A lysine projects from a helix of the target, and two acidic side chains of an antibody light chain reach out to meet it. The target is the FDX-ACB domain of the phenylalanine--tRNA ligase beta subunit from Leptospira biflexa serovar Patoc, and the binder is an antibody Fv. All structures, and all judgments of whether a mutation strengthens, weakens or preserves binding, are computed rather than measured.

Target sequence: SHFPQGQLDLSLIMNESDPTESFANLVKTLRIPELESVFVQTIFQGESVGEGKKSVTYRFILMSYDKTFTQDRFKELSDRLVETAKSNGYSLR

Starting design: VH: EVQLVQSGAEVKKPGASVKVSCKASGYTFINFAMHWVRQAPGQGLEWIGYIATNSGTTTYRRKFQGRVTMTADTSTSTVYMELSSLRSEDTAVYYCARNSDKYSAFAYWGQGTLVTVSS VL: DVQVTQSPSSLSASVGDRVTITCRSSQSLVDSEGTNELSWYLHKPGKAPQLLIYEASNRASGVPDRFSGSGSGTDFTLTISSLQPEDFATYYCQQSVSTTRTFGQGTKVEIK

Structure prediction before any mutation:
Amino acid sequence: SHFPQGQLDLSLIMNESDPTESFANLVKTLRIPELESVFVQTIFQGESVGEGKKSVTYRFILMSYDKTFTQDRFKELSDRLVETAKSNGYSLR
Amino acid sequence: EVQLVQSGAEVKKPGASVKVSCKASGYTFINFAMHWVRQAPGQGLEWIGYIATNSGTTTYRRKFQGRVTMTADTSTSTVYMELSSLRSEDTAVYYCARNSDKYSAFAYWGQGTLVTVSS
Amino acid sequence: DVQVTQSPSSLSASVGDRVTITCRSSQSLVDSEGTNELSWYLHKPGKAPQLLIYEASNRASGVPDRFSGSGSGTDFTLTISSLQPEDFATYYCQQSVSTTRTFGQGTKVEIK
Repeated sequence: SHFPQGQLDLSLIMNESDPTESFANLVKTLRIPELESVFVQTIFQGESVGEGKKSVTYRFILMSYDKTFTQDRFKELSDRLVETAKSNGYSLR
Repeated sequence: EVQLVQSGAEVKKPGASVKVSCKASGYTFINFAMHWVRQAPGQGLEWIGYIATNSGTTTYRRKFQGRVTMTADTSTSTVYMELSSLRSEDTAVYYCARNSDKYSAFAYWGQGTLVTVSS
Repeated sequence: DVQVTQSPSSLSASVGDRVTITCRSSQSLVDSEGTNELSWYLHKPGKAPQLLIYEASNRASGVPDRFSGSGSGTDFTLTISSLQPEDFATYYCQQSVSTTRTFGQGTKVEIK
């Protein structure tokens, strides 16, 4: 069977002035073999996020080169991205 | 094993600055932010802020903005917290703290640094 | 800022007593993954704080079974099922749902 593309979105609260690339670069250092690309999908600012803060949604494109993603592997990768964010001072939206 | 070792006690006069260090070992320094927490005599724990060690970006509690500066030196795996324009109410034990590998709660703490501000 | 408030501020108890401390938040502490971002710490003079409970109900490594956490959303409880001499200390809840952290004011548990 063919290998469908996986996709994960993660929305993080950070200071308005924080560079969006910091988290993306950090994730690249994890050397996740399935990670094809990461990019900013949306940025949101408003009362619900808080004064001086922004919500940045990152989209992760995941590819398997030799087998179909299992639900367990997909969950494992999602958890790793969440743990990385929390370890580096980000809050999840 | 994760260890956070802080610099020694300081005595300062009002208006001065103090810089407390926290040297980390036993883990990959740039993978975890470092938080600072203090406790003044007779008071509860008070969170001051954190520094993201991979980028140097900081978040401070509003009451400390303008008076606190946190920096990180990746070559020595050391975080510094500098508090300026010291007042007597800044007398406290200052702790560095790091979250667990997998959750946000502070699993690792430095031994604490007493800063005394007196005339 | 997200505020958390503990009750009571202090209590007196004897060895063997069951102790209950509450923590209430000004807003939900549930993050987008469904995790309750509430932790409990023990603090004794001259020592660093010690993590007891993370994510509302999970005991940290090495923490005795007599400590348990419960609750969700805005209302949380720390229970010590049978107080031991080493448990006389001040206890703090902490929220970590936002980029800033907030500790409760503390609950001092004293020997009766």

Numbering runs sequentially along each chain. Binder residues are marked heavy or light, and all others belong to the target. At the start, light D31 and light E37 form salt bridges with the lysine, K86. Light CDR3 hydrogen-bonds to S91 and K53, while the heavy chain engages S87, N88, G89 and the region around N15.

According to the prediction, T to D at light position 35 makes the binder far worse at holding the target. The threonine, in CDR1, only grazes K86, and the mutant cannot be placed reliably on the target. Although aspartate could pair with lysine, another carboxylate in this already acidic loop may repel its neighbors. The starting design remains the current lead.

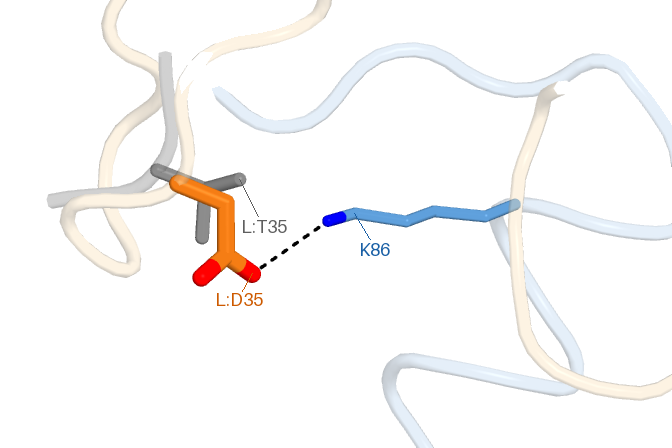
T to D at light position 35 beside target K86, with the old side chain gray, the new one orange and target residues blue. In every panel, a dashed line is a polar contact in that particular model; the discussion ignores those that don't recur across predictions.

The mutant combining N to F at heavy position 54, V to I at light position 30 and T to N at light position 99 is predicted to bind better. In CDR2, heavy F54 rests against the helical residues N25, L26 and T29, where asparagine made only glancing contact. In CDR3, light N99 keeps the hydrogen bonds to K53 and S91, adds one to N15, and packs against M14 instead of I13. Light position 30 has no stable contact before or after. This comparison cannot divide the credit, and all three mutations enter the current lead.

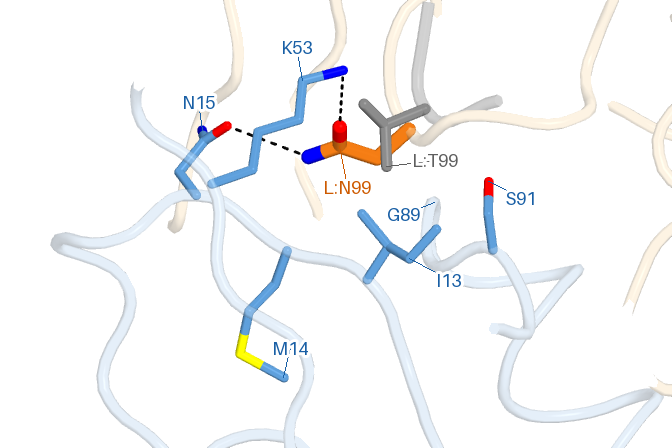
T to N at light position 99, with target I13, M14, N15, K53 and S91.

The expected effect of F to R at heavy position 54 is to reduce binding. Arginine retains contact with L26 but loses N25 and T29, and heavy CDR1 loses contacts with N88. A flat aromatic ring probably covers this helix better than a flexible, charged chain, and phenylalanine stays.

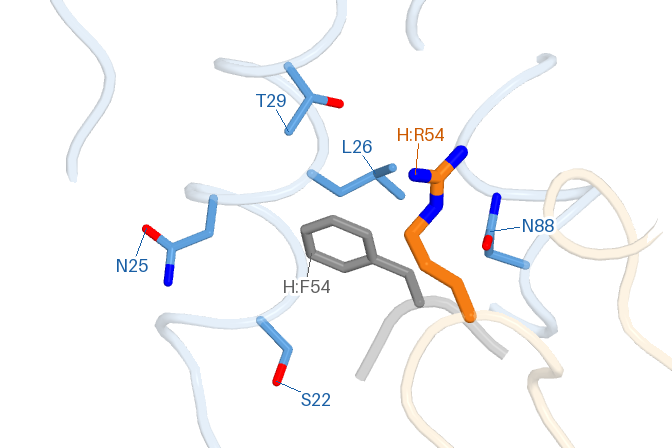
F to R at heavy position 54, with target N25, L26, T29 and N88.

Together, K to S at heavy position 102, E to R at light position 33 and N to T at light position 99 disfavor modelled binding. Heavy S102, in CDR3, largely gives up the lysine's packing against E83. Light R33, in CDR1, forms salt bridges with D79 and E83 but approaches the positive K86. Light T99 loses all three hydrogen bonds and lies against G89. The whole binder shifts, breaking the backbone bond between heavy A33 and S87. No single mutation can be blamed, and none is kept.

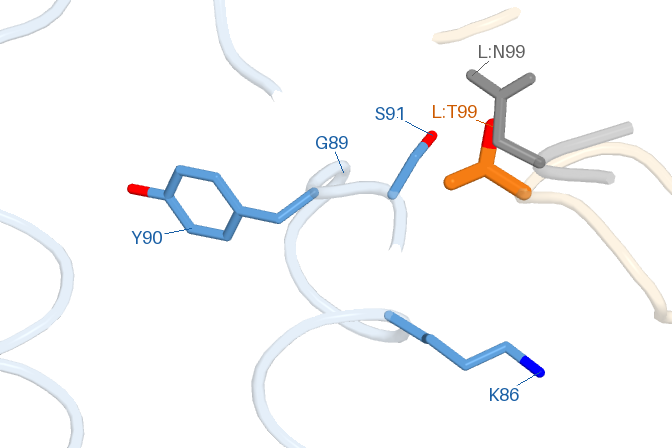
N to T at light position 99, with the old binder laid onto the new pose near target K86, G89, Y90 and S91.

By the prediction, T to S at heavy position 58 leaves the binder no better or worse at holding the target. Both residues only brush N15 and D18 from CDR2, so the threonine's methyl group seems dispensable. The current lead is unchanged.

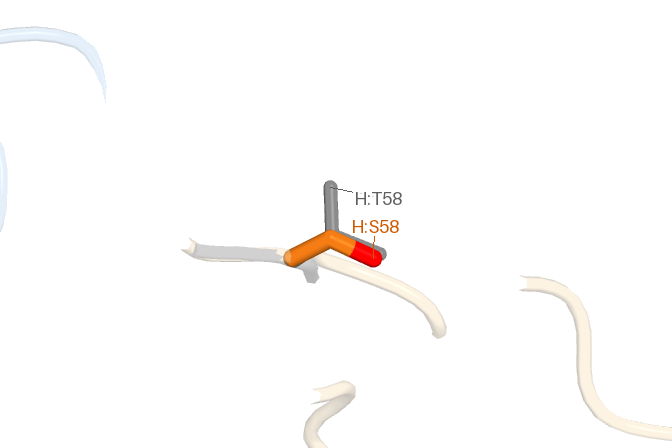
T to S at heavy position 58, with no target residue close enough to draw.

The mutant with N to S at light position 99 is predicted to bind far worse. Serine preserves the bonds to K53 and S91 but loses M14 and N15, plausibly because it is too short to span the site. Packing of heavy T59 against N15 and of light D31 against L92 also disappears, as does a backbone bond between light S32 and R93. Asparagine is retained.

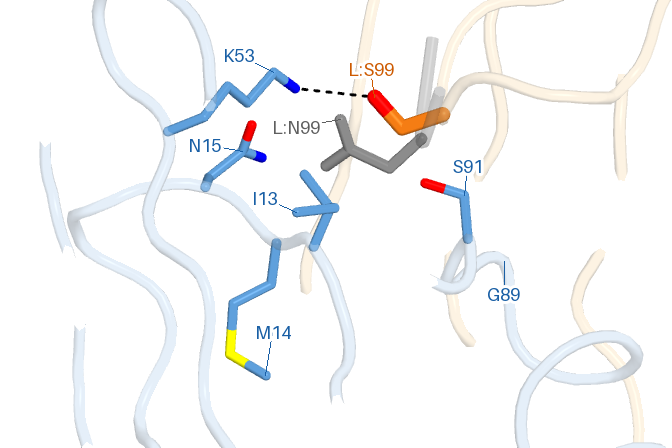
N to S at light position 99, with target M14, N15, K53 and S91.

The computed effect of combining T to L at heavy position 59, N to M at heavy position 99 and S to Y at light position 96 is to reduce binding sharply. Leucine cannot reproduce the hydrogen bond from heavy T59 to N15. The other mutations enlarge CDR3 residues that only skim the target, heavy N99 at K86 and S87 and light S96 at S91. Lost bonding or crowding could be responsible, but no dependable model of the complex emerges, and the set is discarded.

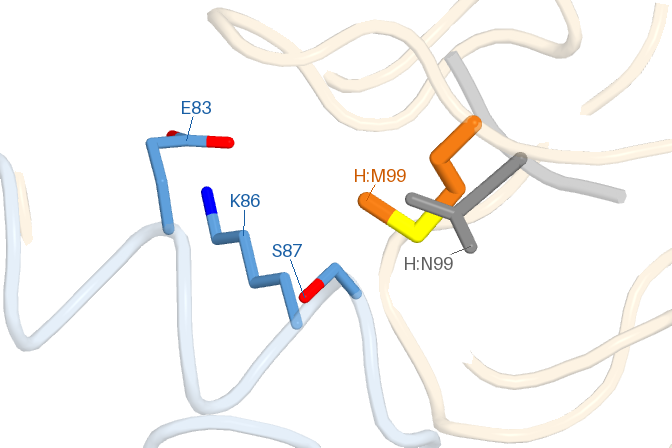
N to M at heavy position 99, with target E83, K86 and S87.

On its own, N to T at light position 99 disfavors predicted binding. Threonine keeps the bonds to K53 and S91 and packs against I13, but like serine it misses M14 and N15, and the same three contacts vanish elsewhere. This reversion isolates a contribution from the asparagine, probably the reach of its amide, and the current lead keeps it.

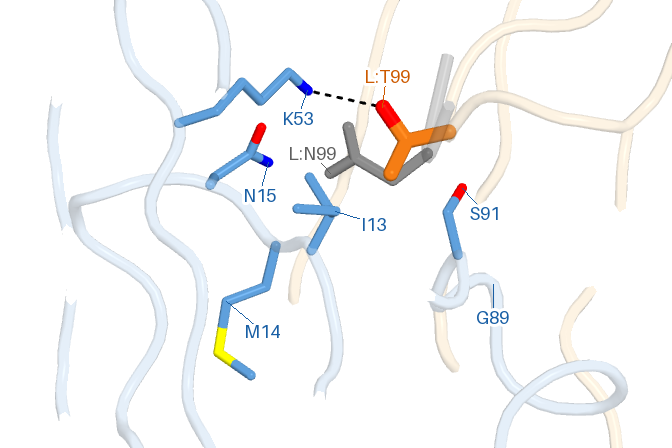
N to T at light position 99, with target I13, M14, N15, K53 and S91.

According to the calculation, N to L at heavy position 31 makes the binder neither better nor worse at holding the target. This CDR1 residue bonds to N88 through its backbone, which leucine does too while adding contact with target L30. The same three contacts of heavy T59, light D31 and light S32 are lost, suggesting that they are minor or that the new packing offsets them. The mutation is not adopted.

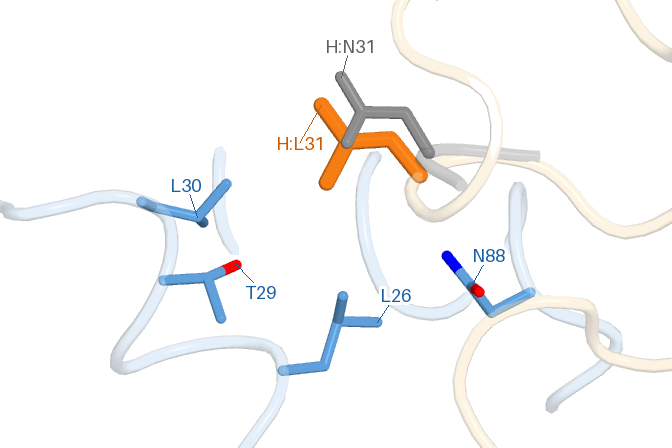
N to L at heavy position 31, with target L26, T29, L30 and N88.

The mutant with S to L at light position 96 is expected to bind about as well as the current lead. A marginal contact with S91 becomes a hydrogen bond, but through the backbone, so the larger side chain appears to be merely tolerated. Serine stays.

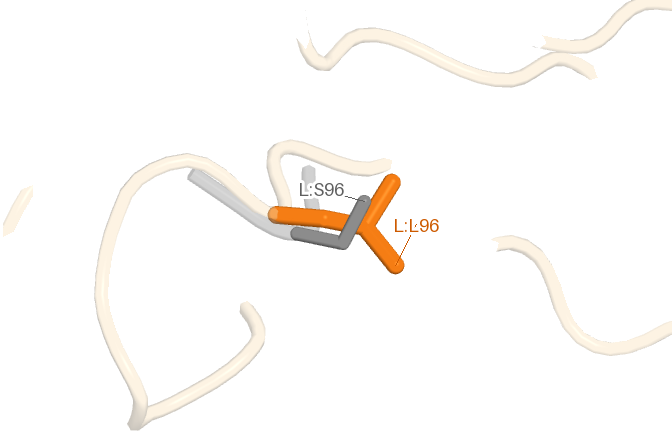
S to L at light position 96, with no target residue near enough to draw.

What E to R at light position 33 does to predicted binding is improve it. Both side chains lie against V82 and L92, but arginine adds a salt bridge with D79, whose negative charge sat close to the glutamate in the starting design. That attraction seems to outweigh a new proximity to the positive K75. The mutation, earlier part of an unfavorable trio, joins the current lead.

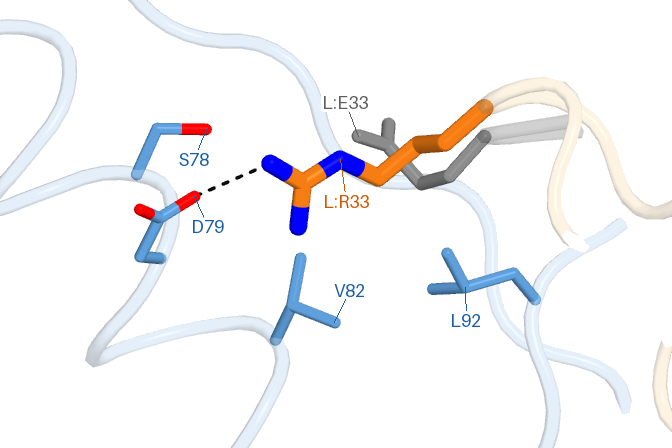
E to R at light position 33, with target S78, D79, V82 and L92.

In combination, D to N at heavy position 101, E to W at light position 37 and T to D at light position 100 strongly disfavor computed binding. Heavy D101 makes only faint contact with E83 and S87, as does light T100 with K53, whereas light E37 forms a salt bridge with K86 that tryptophan cannot. Losing it is a plausible cause, but the mutant has no trustworthy bound structure and the mutations are not separated. All are dropped.

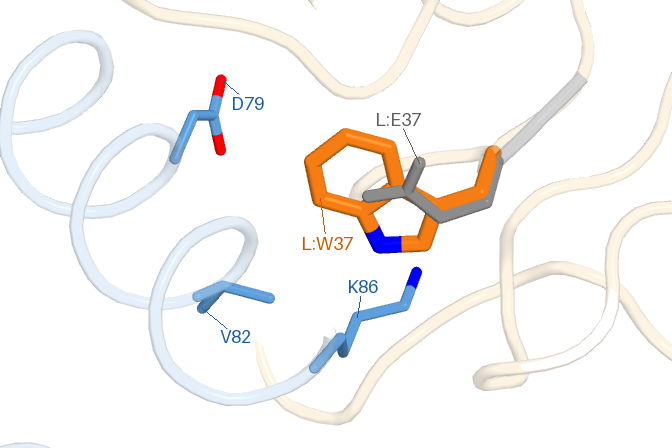
E to W at light position 37, with the old binder laid onto the new pose near target D79, V82 and K86.

With light R33 now present, N to T at light position 99 is predicted to make the binder worse at holding the target. Threonine again gains packing against I13 and forfeits the hydrogen bond to N15, which supports the inference that this bond matters. Asparagine stays.

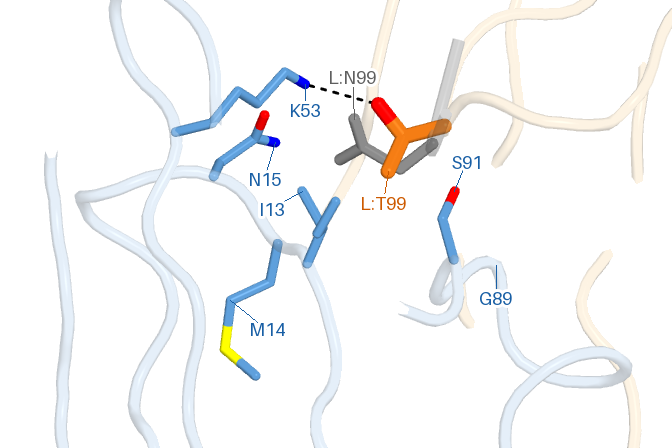
N to T at light position 99, shown among target I13, M14, N15, K53 and S91.

The mutant with F to M at heavy position 106 binds better in the model. Neither side chain at this CDR3 position touches the target consistently. Elsewhere, heavy N99 gains packing against S87 and light N99 against K53, so the effect may be indirect, though the contacts do not establish a cause. The mutation is kept.

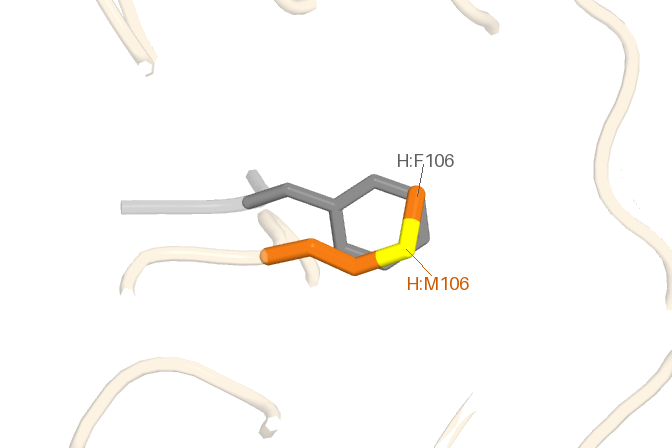
F to M at heavy position 106, with no target residue close enough to show.

This last mutant is the best design overall, with a confidently modelled interface and far better predicted binding than the start. It carries heavy F54 and M106 and light I30, R33 and N99.

Final design: VH: EVQLVQSGAEVKKPGASVKVSCKASGYTFINFAMHWVRQAPGQGLEWIGYIATFSGTTTYRRKFQGRVTMTADTSTSTVYMELSSLRSEDTAVYYCARNSDKYSAMAYWGQGTLVTVSS VL: DVQVTQSPSSLSASVGDRVTITCRSSQSLIDSRGTNELSWYLHKPGKAPQLLIYEASNRASGVPDRFSGSGSGTDFTLTISSLQPEDFATYYCQQSVSNTRTFGQGTKVEIK

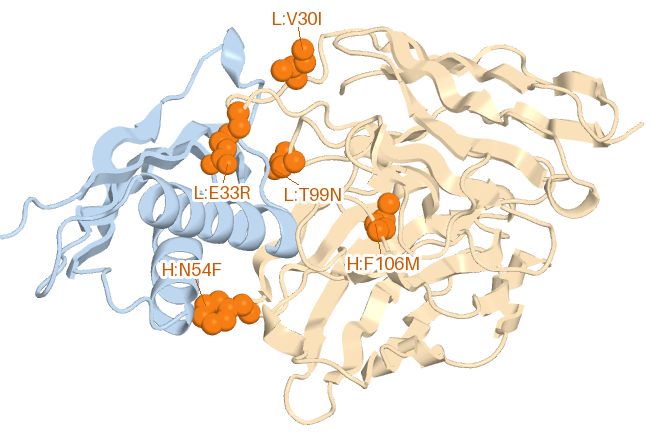
The final complex, with the target pale blue, the binder pale orange and side chains that differ from the start as orange spheres.

The predictions favor a binder that surrounds target K86 with carboxylates, here light D31, E37 and E55, and meets nearby D79 with arginine at light position 33. They favor asparagine at light position 99, linking N15 and K53, and phenylalanine over arginine at heavy position 54, against N25, L26 and T29. Backbone hydrogen bonds from heavy CDR1 to S87 and N88, and from light CDR3 to S91, support these contacts, as do the bonds from heavy Y50 to G89 and heavy T59 to N15. Methionine is preferred to phenylalanine at heavy position 106, while heavy positions 31 and 58 allow some latitude. The predictions argue against serine or threonine at light position 99 and aspartate at light position 35. Less certainly, since the evidence comes from combined mutations, they also argue against replacing light E37 or heavy T59 with larger hydrophobic residues.